Designing a nanobody against an archaeal tRNA methyltransferase

The target is tRNA(Phe) 7-((3-amino-3-carboxypropyl)-4-demethylwyosine(37)-N(4))-methyltransferase, from Archaea.

Target sequence: MSFLNEKKQFLAKPDKSSAGETDKAILPLIKAINLLENYYTTSSCAGRIILIKEKGKKQKAAFLFRSHETVNFNKIKNALENTVKKTNETIYFKHEPAILHVSCSSIVKAQELVNVARECGWKKSGIIASKNKMIVELVSVEQLATPVAINSKIIITETYLKILVSEANNKLLLTRKKIKRLENLIKNK

Starting nanobody, numbered sequentially along the chain: QVQLQESGGGLVQPGGSLRLSCAASGSIEGPLAMGWYRQAPGKQREPVAISFSEGFTDYAEPVKGRFTISRDNAQNKVYLQMNSLKPEDTAVYYCWLWERSEYDDSWGQGTQVTVSS

Modelled complex:
């Protein structure tokens, strides 16, 4: 099957990434990439701020709070206080970067996309393969992760949590700038 | 930190063959991809052949059918068999690898391949 036919079949499927719980901030970039004949997006995340319980053995991680938008300190404080009593597992506060997977028609086209993305600050981007398909993984790199509660006790001060929230919001805003920058560069091609 | 050392370049007549070798050493944590790029005078560095950890391989269109990439994961070596060489293949050939945990690609210093009568 040709790359163009695979692309047509994949894009004809309903796009679940745009369902109301998904990353509206990355939708314009996704559309811009999909207009290019040698590429189509297969998965996306625009970055997020999360409060997450470290999974025990053989358990899925459990989100205690998740936002694709900047967050209010009091929301995070309340979420942490409401959940810390319910588990002795480690609770982490995180910002996770934007990640985008793009199917490409050849290693030459894959490298071209990686080069463009790295120019726009997506520094951990590279060429991978998945199920015998040429995939580029684009990563915007902004990360923050630290434990905030252990054994049902919050282990950080309120002042430190304020700093963490502020830093996470700044990283999310930088992630959005990198998404926009890449979108603009893709559209000018 | 990964160190890549190429060998096997040289001067060869059109239609001839060369085999490039690359040995990777240092702290290697399971590269997602290994392969070869090339840079001709006045041009940008471009991918030639890539072998992915899942066994998938791909080639730039101008070299398909003439070049074959192979990989020895136990020794962290990658090879490029270049057959039916053309003057257009003249370039510095770079060994390359990619690990997801790294900020940047890892590159060798390059080996010159010259195809000329």
């Amino acid at each position: 099957m040709s790359f163009l036919n695979e692309k047509k079949q994949f894009l004809a499927k309903p796009d679940k990434s745009s369902a109301g719980e998904t990353d509206k901030a990355i939708l314009p970039l996704i559309k811009a990439i999909n207009l290019l004949e040698n590429y189509y997006t297969t998965s996306s995340c625009a970055g997020r701020i999360i409060l997450i319980k470290e999974k025990g053995k053989k358990q899925k991680a459990a989100f205690l709070f998740r936002s694709h938008e900047t967050v209010n300190f009091n929301k995070i404080k309340n979420a942490l206080e409401n959940t810390v009593k319910k588990t002795n597992e480690t609770i982490y506060f995180k910002h996770e970067p934007a990640i985008l997977h793009v199917s490409c028609s050849s290693i030459v086209k894959a490298q071209e996309l990686v080069n463009v993305a790295r120019e726009c600050g997506w520094k951990k981007s590279g060429i991978i393969a998945s199920k015998n398909k040429m995939i580029v993984e684009l990563v915007s790199v902004e990360q923050l992760a630290t434990p905030v509660a252990i054994n049902s006790k919050i282990i950080i001060t309120e002042t430190y949590l304020k700093i963490l929230v502020s830093e996470a919001n700044n990283k999310l805003l930088l992630t959005r700038k990198k998404i926009k920058r890449l979108e603009n560069l893709i559209k000018n091609k | 930190q990964v160190q890549l050392q190429e060998s096997g370049g040289g001067l060869v007549q059109p239609g001839g063959s060369l085999r490039l070798s690359c040995a990777a050493s240092g702290s290697i944590e399971g590269p997602l991809a290994m392969g070869w790029y090339r840079q001709a005078p006045g041009k940008q560095r471009e991918p030639v052949a890539i072998s992915f950890s899942e066994g998938f391989t791909d080639y730039a269109e101008p070299v398909k059918g003439r070049f074959t990439i192979s990989r020895d994961n136990a020794q962290n070596k990658v090879y490029l068999q270049m057959n039916s060489l053309k003057p257009e293949d003249t370039a510095v050939y770079y060994c390359w690898l990619w690990e997801r945990s790294e900020y940047d690609d890892s590159w060798g210093q390059g080996t010159q391949v010259t195809v000329s009568s």

Every structure and outcome here is a computed prediction, with no binding measurements behind it.

1. We begin with two mutations in the nanobody's CDR2, F52→L and E54→A. F52 lies against the target's I127, I128, A129 and M134, and E54 hydrogen-bonds to the target backbone at K131. The result is a large predicted loss, and the model cannot place the nanobody reliably. Less hydrophobic surface or a missing hydrogen bond could be responsible. The starting design remains the incumbent, our best so far.

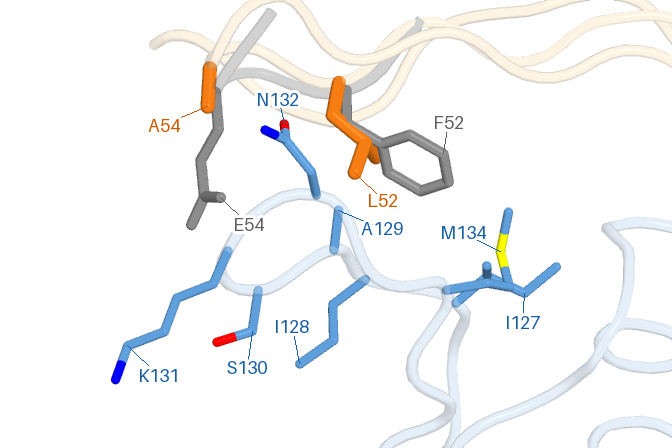
F52→L and E54→A overlaid on the earlier pose near target I127, K131 and M134, with old side chains gray, new ones orange and target residues blue. Each close-up shows one of several predicted models, with close polar atoms joined by dashes; a bond that most other predictions lack is treated as absent in the text.

2. Now we pair F52→H with D58→Y. F52 has the same largely hydrophobic partners, while D58, also in CDR2, touches the target's I107 and M134 and hydrogen-bonds to the I107 backbone. This design is a far poorer predicted binder, with no dependable pose. Histidine may be too polar for its surroundings, or tyrosine too bulky to replace aspartate.

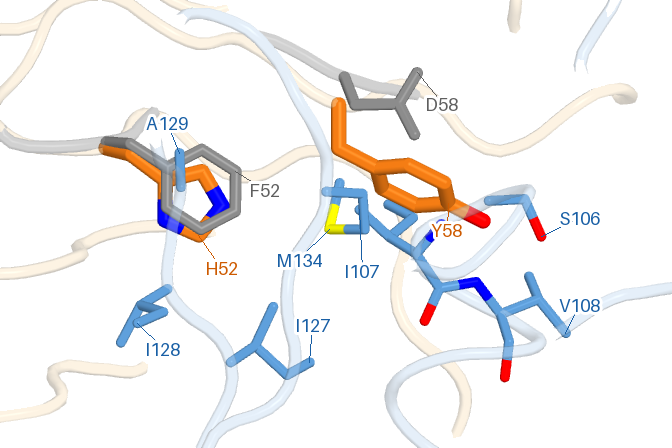
F52→H and D58→Y overlaid on the earlier pose near target I107, I127 and M134.

3. In CDR3, we try W98→R and Y103→P. W98 rests on the target's S125 and G126, and Y103 on its K124. Together the mutations are predicted to improve binding, and this design becomes the incumbent. R98 keeps the G126 contact and hydrogen-bonds to the K124 backbone, while P103 still touches K124. The nanobody's D104 gains a salt bridge to K124, as its R100 loses one to the target's E137. The new bonds may outweigh both that loss and R98's closeness to the target's positive R118, though we cannot credit either mutation alone.

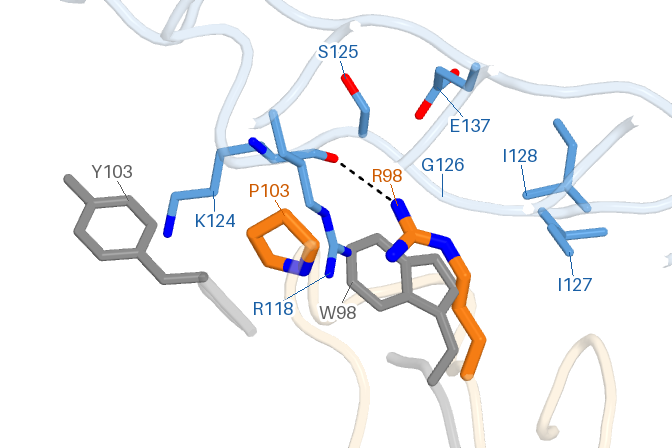
W98→R and Y103→P beside target R118, K124, S125 and G126.

4. Next come F56→D and D58→F in CDR2. In the incumbent, both old residues touch the target's M134, and D58 also contacts I107 and bonds to its backbone. We get a large predicted loss and no trustworthy pose. Phenylalanine cannot make D58's side-chain hydrogen bond, and a charge at 56 may sit badly against methionine, so either mutation could be at fault.

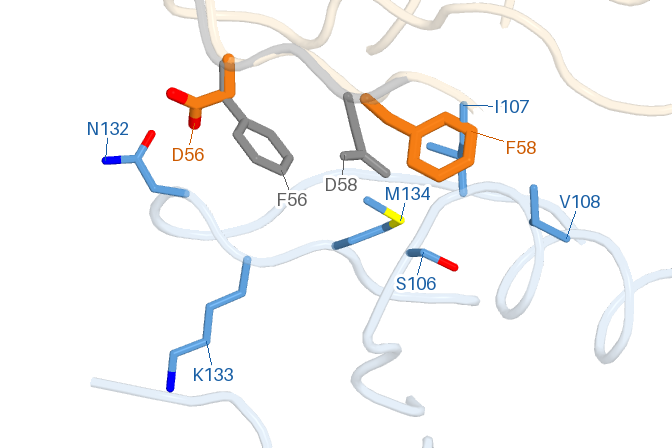
F56→D and D58→F overlaid on the earlier pose near target I107, N132 and M134.

5. Here is a single mutation, R98→I. The arginine lies on the target's G126, bonds to the K124 backbone and sits near the like charge of R118. The change is predicted to impair binding severely, leaving the pose uncertain. Isoleucine removes any repulsion, but it has neither arginine's reach nor its hydrogen-bond donors, which probably matter more.

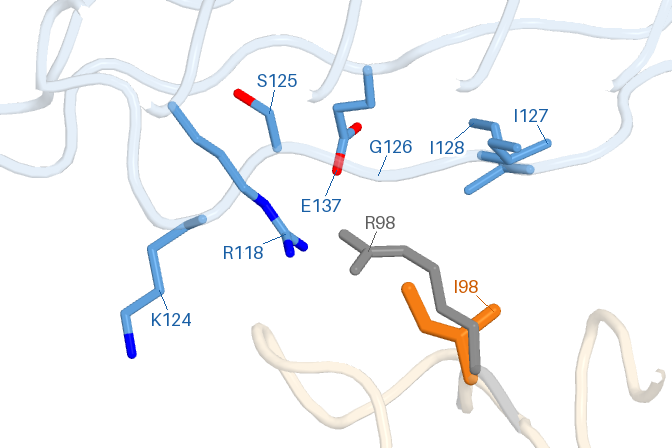
R98→I overlaid on the earlier pose near target R118, K124 and G126.

6. What about R98→Y, which puts an aromatic ring in place of the same contacts with the target's K124 and G126? It is predicted to diminish binding greatly. Y98 touches G126 and I128, but the K124 backbone bond is gone. The nanobody's D104 also loses its salt bridge to K124, while R100 regains the target's E137. With design 5, this suggests that arginine supports a polar arrangement around K124 that packing cannot replace.

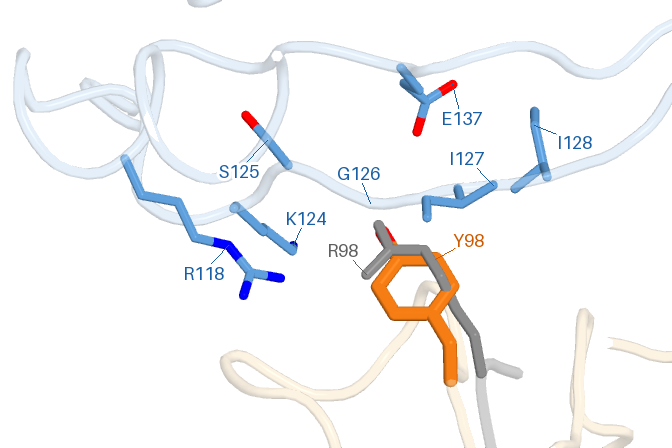
R98→Y beside target K124, G126, I128 and E137.

7. Further along CDR3, D105→L replaces an aspartate that forms a salt bridge with the target's R118. The predicted loss is large, and no convincing pose emerges. Leucine is similar in size but uncharged, so the likely cause is that R118 loses its negative partner.

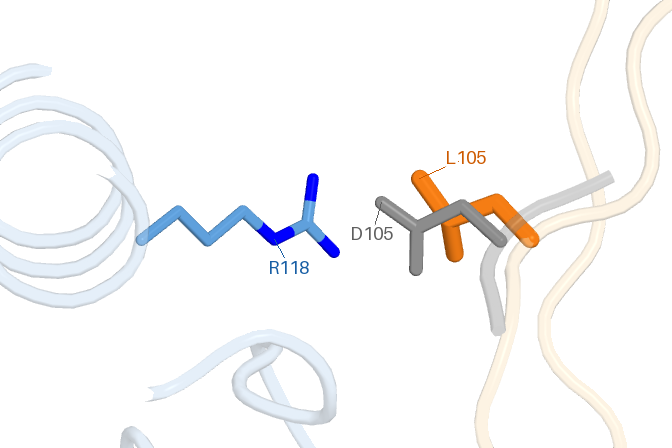
D105→L beside target R118.

8. We now combine I50→L with D105→W. I50, in CDR2, sits against the target's I107, and D105 pairs with R118. This is a much poorer predicted binder, whose placement is unreliable. Removing the charge at 105 may be enough to explain it, as in design 7, so we learn little about leucine at 50.

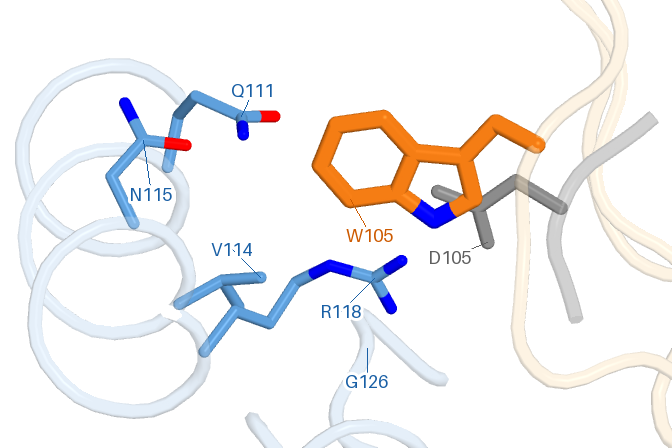
D105→W beside target Q111, N115 and R118.

9. Back in CDR2, we make F52→L and F56→L. F52 currently touches the target's I107, I127, I128, A129 and M134, while F56 touches M134. The pair is predicted to boost binding, and both mutations pass into the new incumbent. L52 keeps only M134, and L56 lies along the target loop at K131, N132 and K133. Elsewhere, the nanobody's A33, W96 and R100 pick up the target's A129, I127 and I128 respectively, while its L32 leaves I128. Smaller side chains may let the nanobody settle differently against this loop.

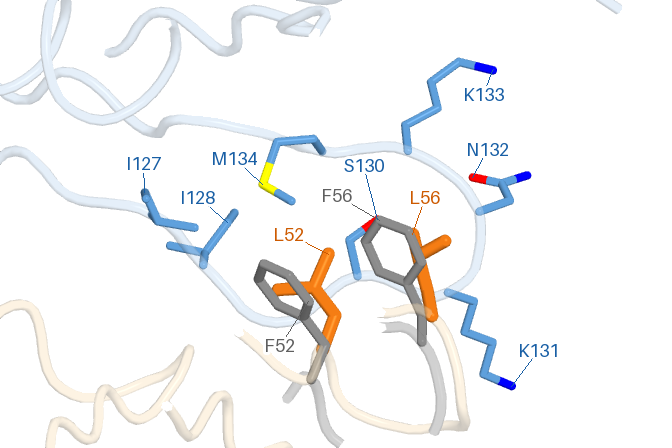
F52→L and F56→L beside target I127, K131, N132, K133 and M134.

10. This design carries A33→K in CDR1 and P103→Y in CDR3. A33 touches the target's A129, and P103 its K124. A large predicted loss follows, without a credible pose. Lysine may not fit where alanine does, or restoring tyrosine may disturb a loop shape that proline supports.

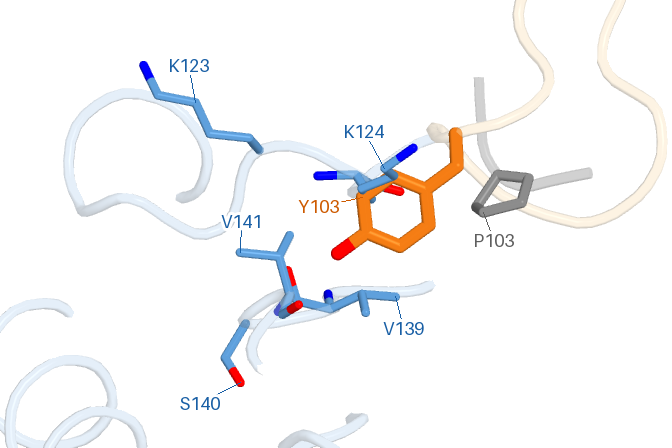
P103→Y overlaid on the earlier pose near target K123, K124 and V139.

11. Consider I50→Y with S53→T, both in CDR2. I50 contacts the target's I107, whereas S53 only grazes A129, S130 and K131. The mutations are predicted to impair binding heavily, and the model finds no secure placement. Crowding by tyrosine near I107 is plausible, although threonine's extra methyl group could contribute.

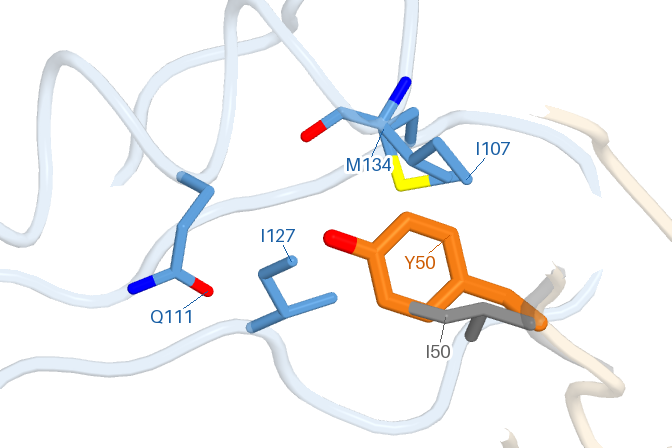
I50→Y overlaid on the earlier pose near target I107, Q111, I127 and M134.

12. We turn to P31→D in CDR1 and S53→R in CDR2. P31 just brushes the target's A129, and S53 is equally loose against A129, S130 and K131. Predicted binding is essentially unchanged, so we keep the incumbent. Both new side chains stay at the margins, which may explain the tolerance. The nanobody's D104 gains a salt bridge to the target's R118 and its R100 loses contact with I128, changes that may offset each other.

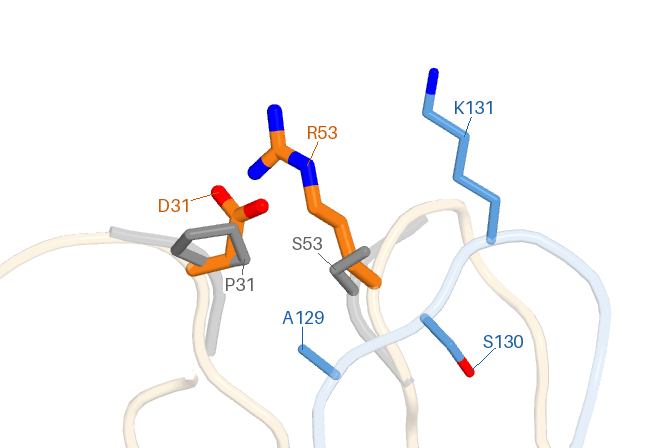
P31→D and S53→R beside target A129, S130 and K131.

13. Now L52→F restores the original residue at a position where leucine touches only the target's M134. This is a predicted gain, and it gives us a new incumbent. F52 reaches I107, I127 and M134, and its backbone hydrogen-bonds to that of S130. The nanobody's A33, I50 and L56 add contacts with the target's I128, I127 and M134 respectively. The ring probably fills this hydrophobic patch more completely. Since the design now differs from design 3 only by F56→L, we can trace the advance over that design to leucine at 56.

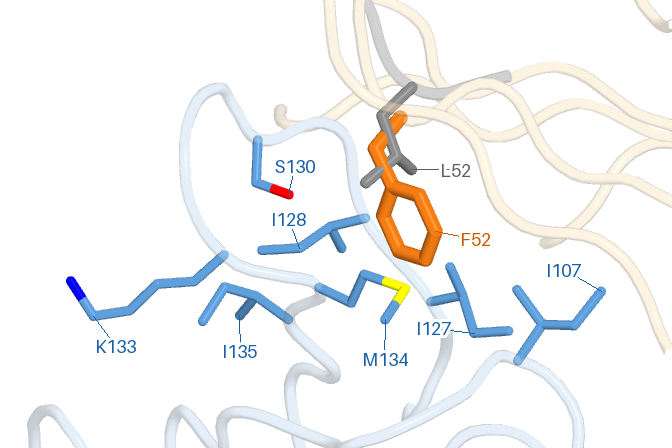
L52→F beside target I107, I127, S130 and M134.

14. Our next pair is A33→M and P103→Q. A33 now fits against the target's I128 and A129, and P103 remains on K124. The design is a far poorer predicted binder, with an unresolved pose. As in design 10, we have enlarged residue 33 and removed the proline together, so crowding and altered loop shape are both possible causes.

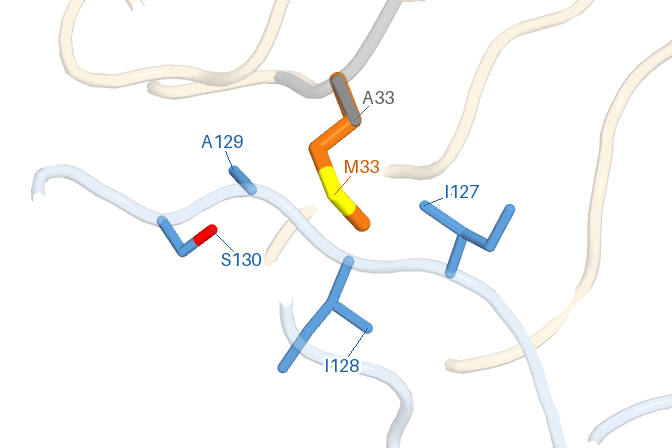
A33→M overlaid on the earlier pose near target I127, I128, A129 and S130.

15. Take F52→L with L56→R. F52 contacts the target's I107, I127 and M134 and bonds to the S130 backbone, while L56 runs from K131 to M134. These mutations are predicted to diminish binding, and the incumbent stays. L52 keeps the backbone bond but packs only against M134, R56 retains only K131, and the nanobody's A33 loses the target's I128. Design 13 suggests that giving up the ring is costly already, so arginine's share is unclear, though a lysine-bearing loop is an unpromising place for positive charge.

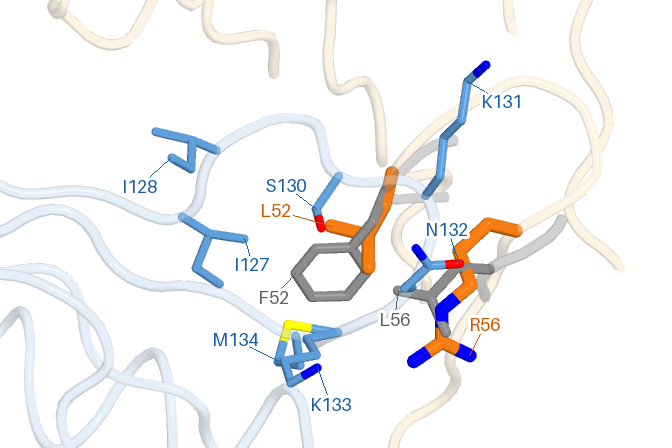
F52→L and L56→R beside target I127, S130, K131 and M134.

16. In CDR1, P31→V changes a residue that has only a glancing contact with the target's A129. The outcome is a large predicted loss. V31 makes no lasting contact. The nanobody's A33 loses the target's I128 and A129, and I50 loses I127, although L32 gains I128 and F52 gains A129. The effect looks indirect, perhaps a shift in CDR1, but the contacts do not explain why valine is costly when aspartate was tolerated in design 12.

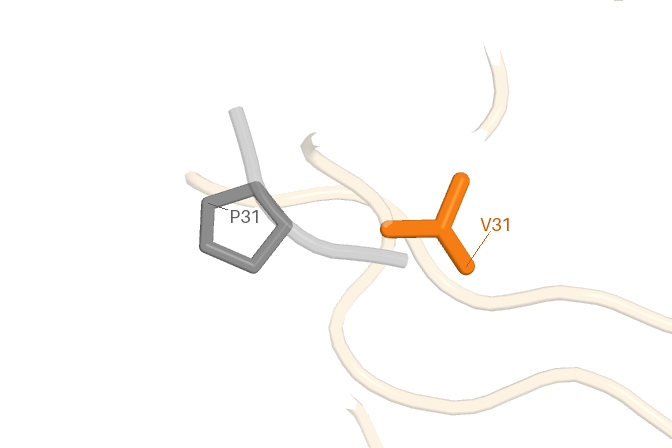
P31→V with the old binder overlaid on the new pose, and no target residue near enough to draw.

17. We try F52→Y with S53→R. F52 sits among the target's I107, I127 and M134, and S53 now touches K131 and hydrogen-bonds to the S130 backbone. The pair is predicted to impair binding greatly, and no reliable pose is found. Tyrosine's hydroxyl may be unwelcome in the hydrophobic patch. Arginine was tolerated in design 12, but here it replaces a more closely engaged serine, so it too may contribute.

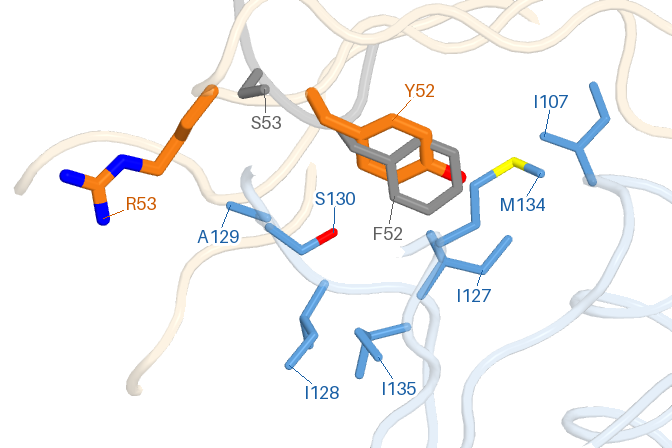
F52→Y and S53→R overlaid on the earlier pose near target I107, I127, S130 and M134.

The best overall is design 13, which carries F56→L, W98→R and Y103→P. It is a far better predicted binder than the starting nanobody, and its interface is modelled with confidence.

Final sequence: QVQLQESGGGLVQPGGSLRLSCAASGSIEGPLAMGWYRQAPGKQREPVAISFSEGLTDYAEPVKGRFTISRDNAQNKVYLQMNSLKPEDTAVYYCWLRERSEPDDSWGQGTQVTVSS

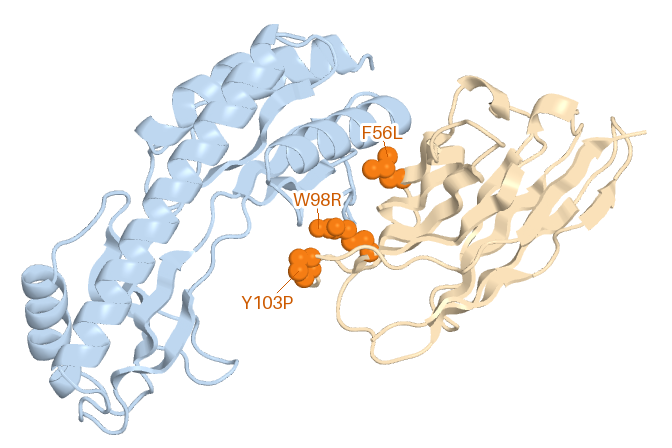
The whole final complex, with the target pale blue, the nanobody pale orange and the side chains that differ from the start as orange spheres.

So what does this target want? The predictions favor hydrophobic cover for its I107, I127 and M134, supplied by the nanobody's F52 with help from I50 and W96. Phenylalanine does better than leucine at 52, whereas leucine does better than phenylalanine at 56, along the target's K131 to M134. The small A33 fits against the target's I128 and A129, and S53 and D58 bond to the target backbone at S130 and I107. The framework residues Y37 and P47, never varied, meet the target helix around Q111.

In CDR3, the predictions favor arginine at 98, bonding to the target backbone at K124 and S125, and a negative charge at 105 for the target's R118. P103 and D104 engage the target's K124, the latter through a salt bridge.

They argue against isoleucine or tyrosine at 98, a hydrophobic residue at 105 and valine at 31. Larger residues at 33 and 50, aromatic ones at 58, polar rings at 52, charges at 56 and replacements for P103 also look unfavorable, though that evidence comes only from paired mutations.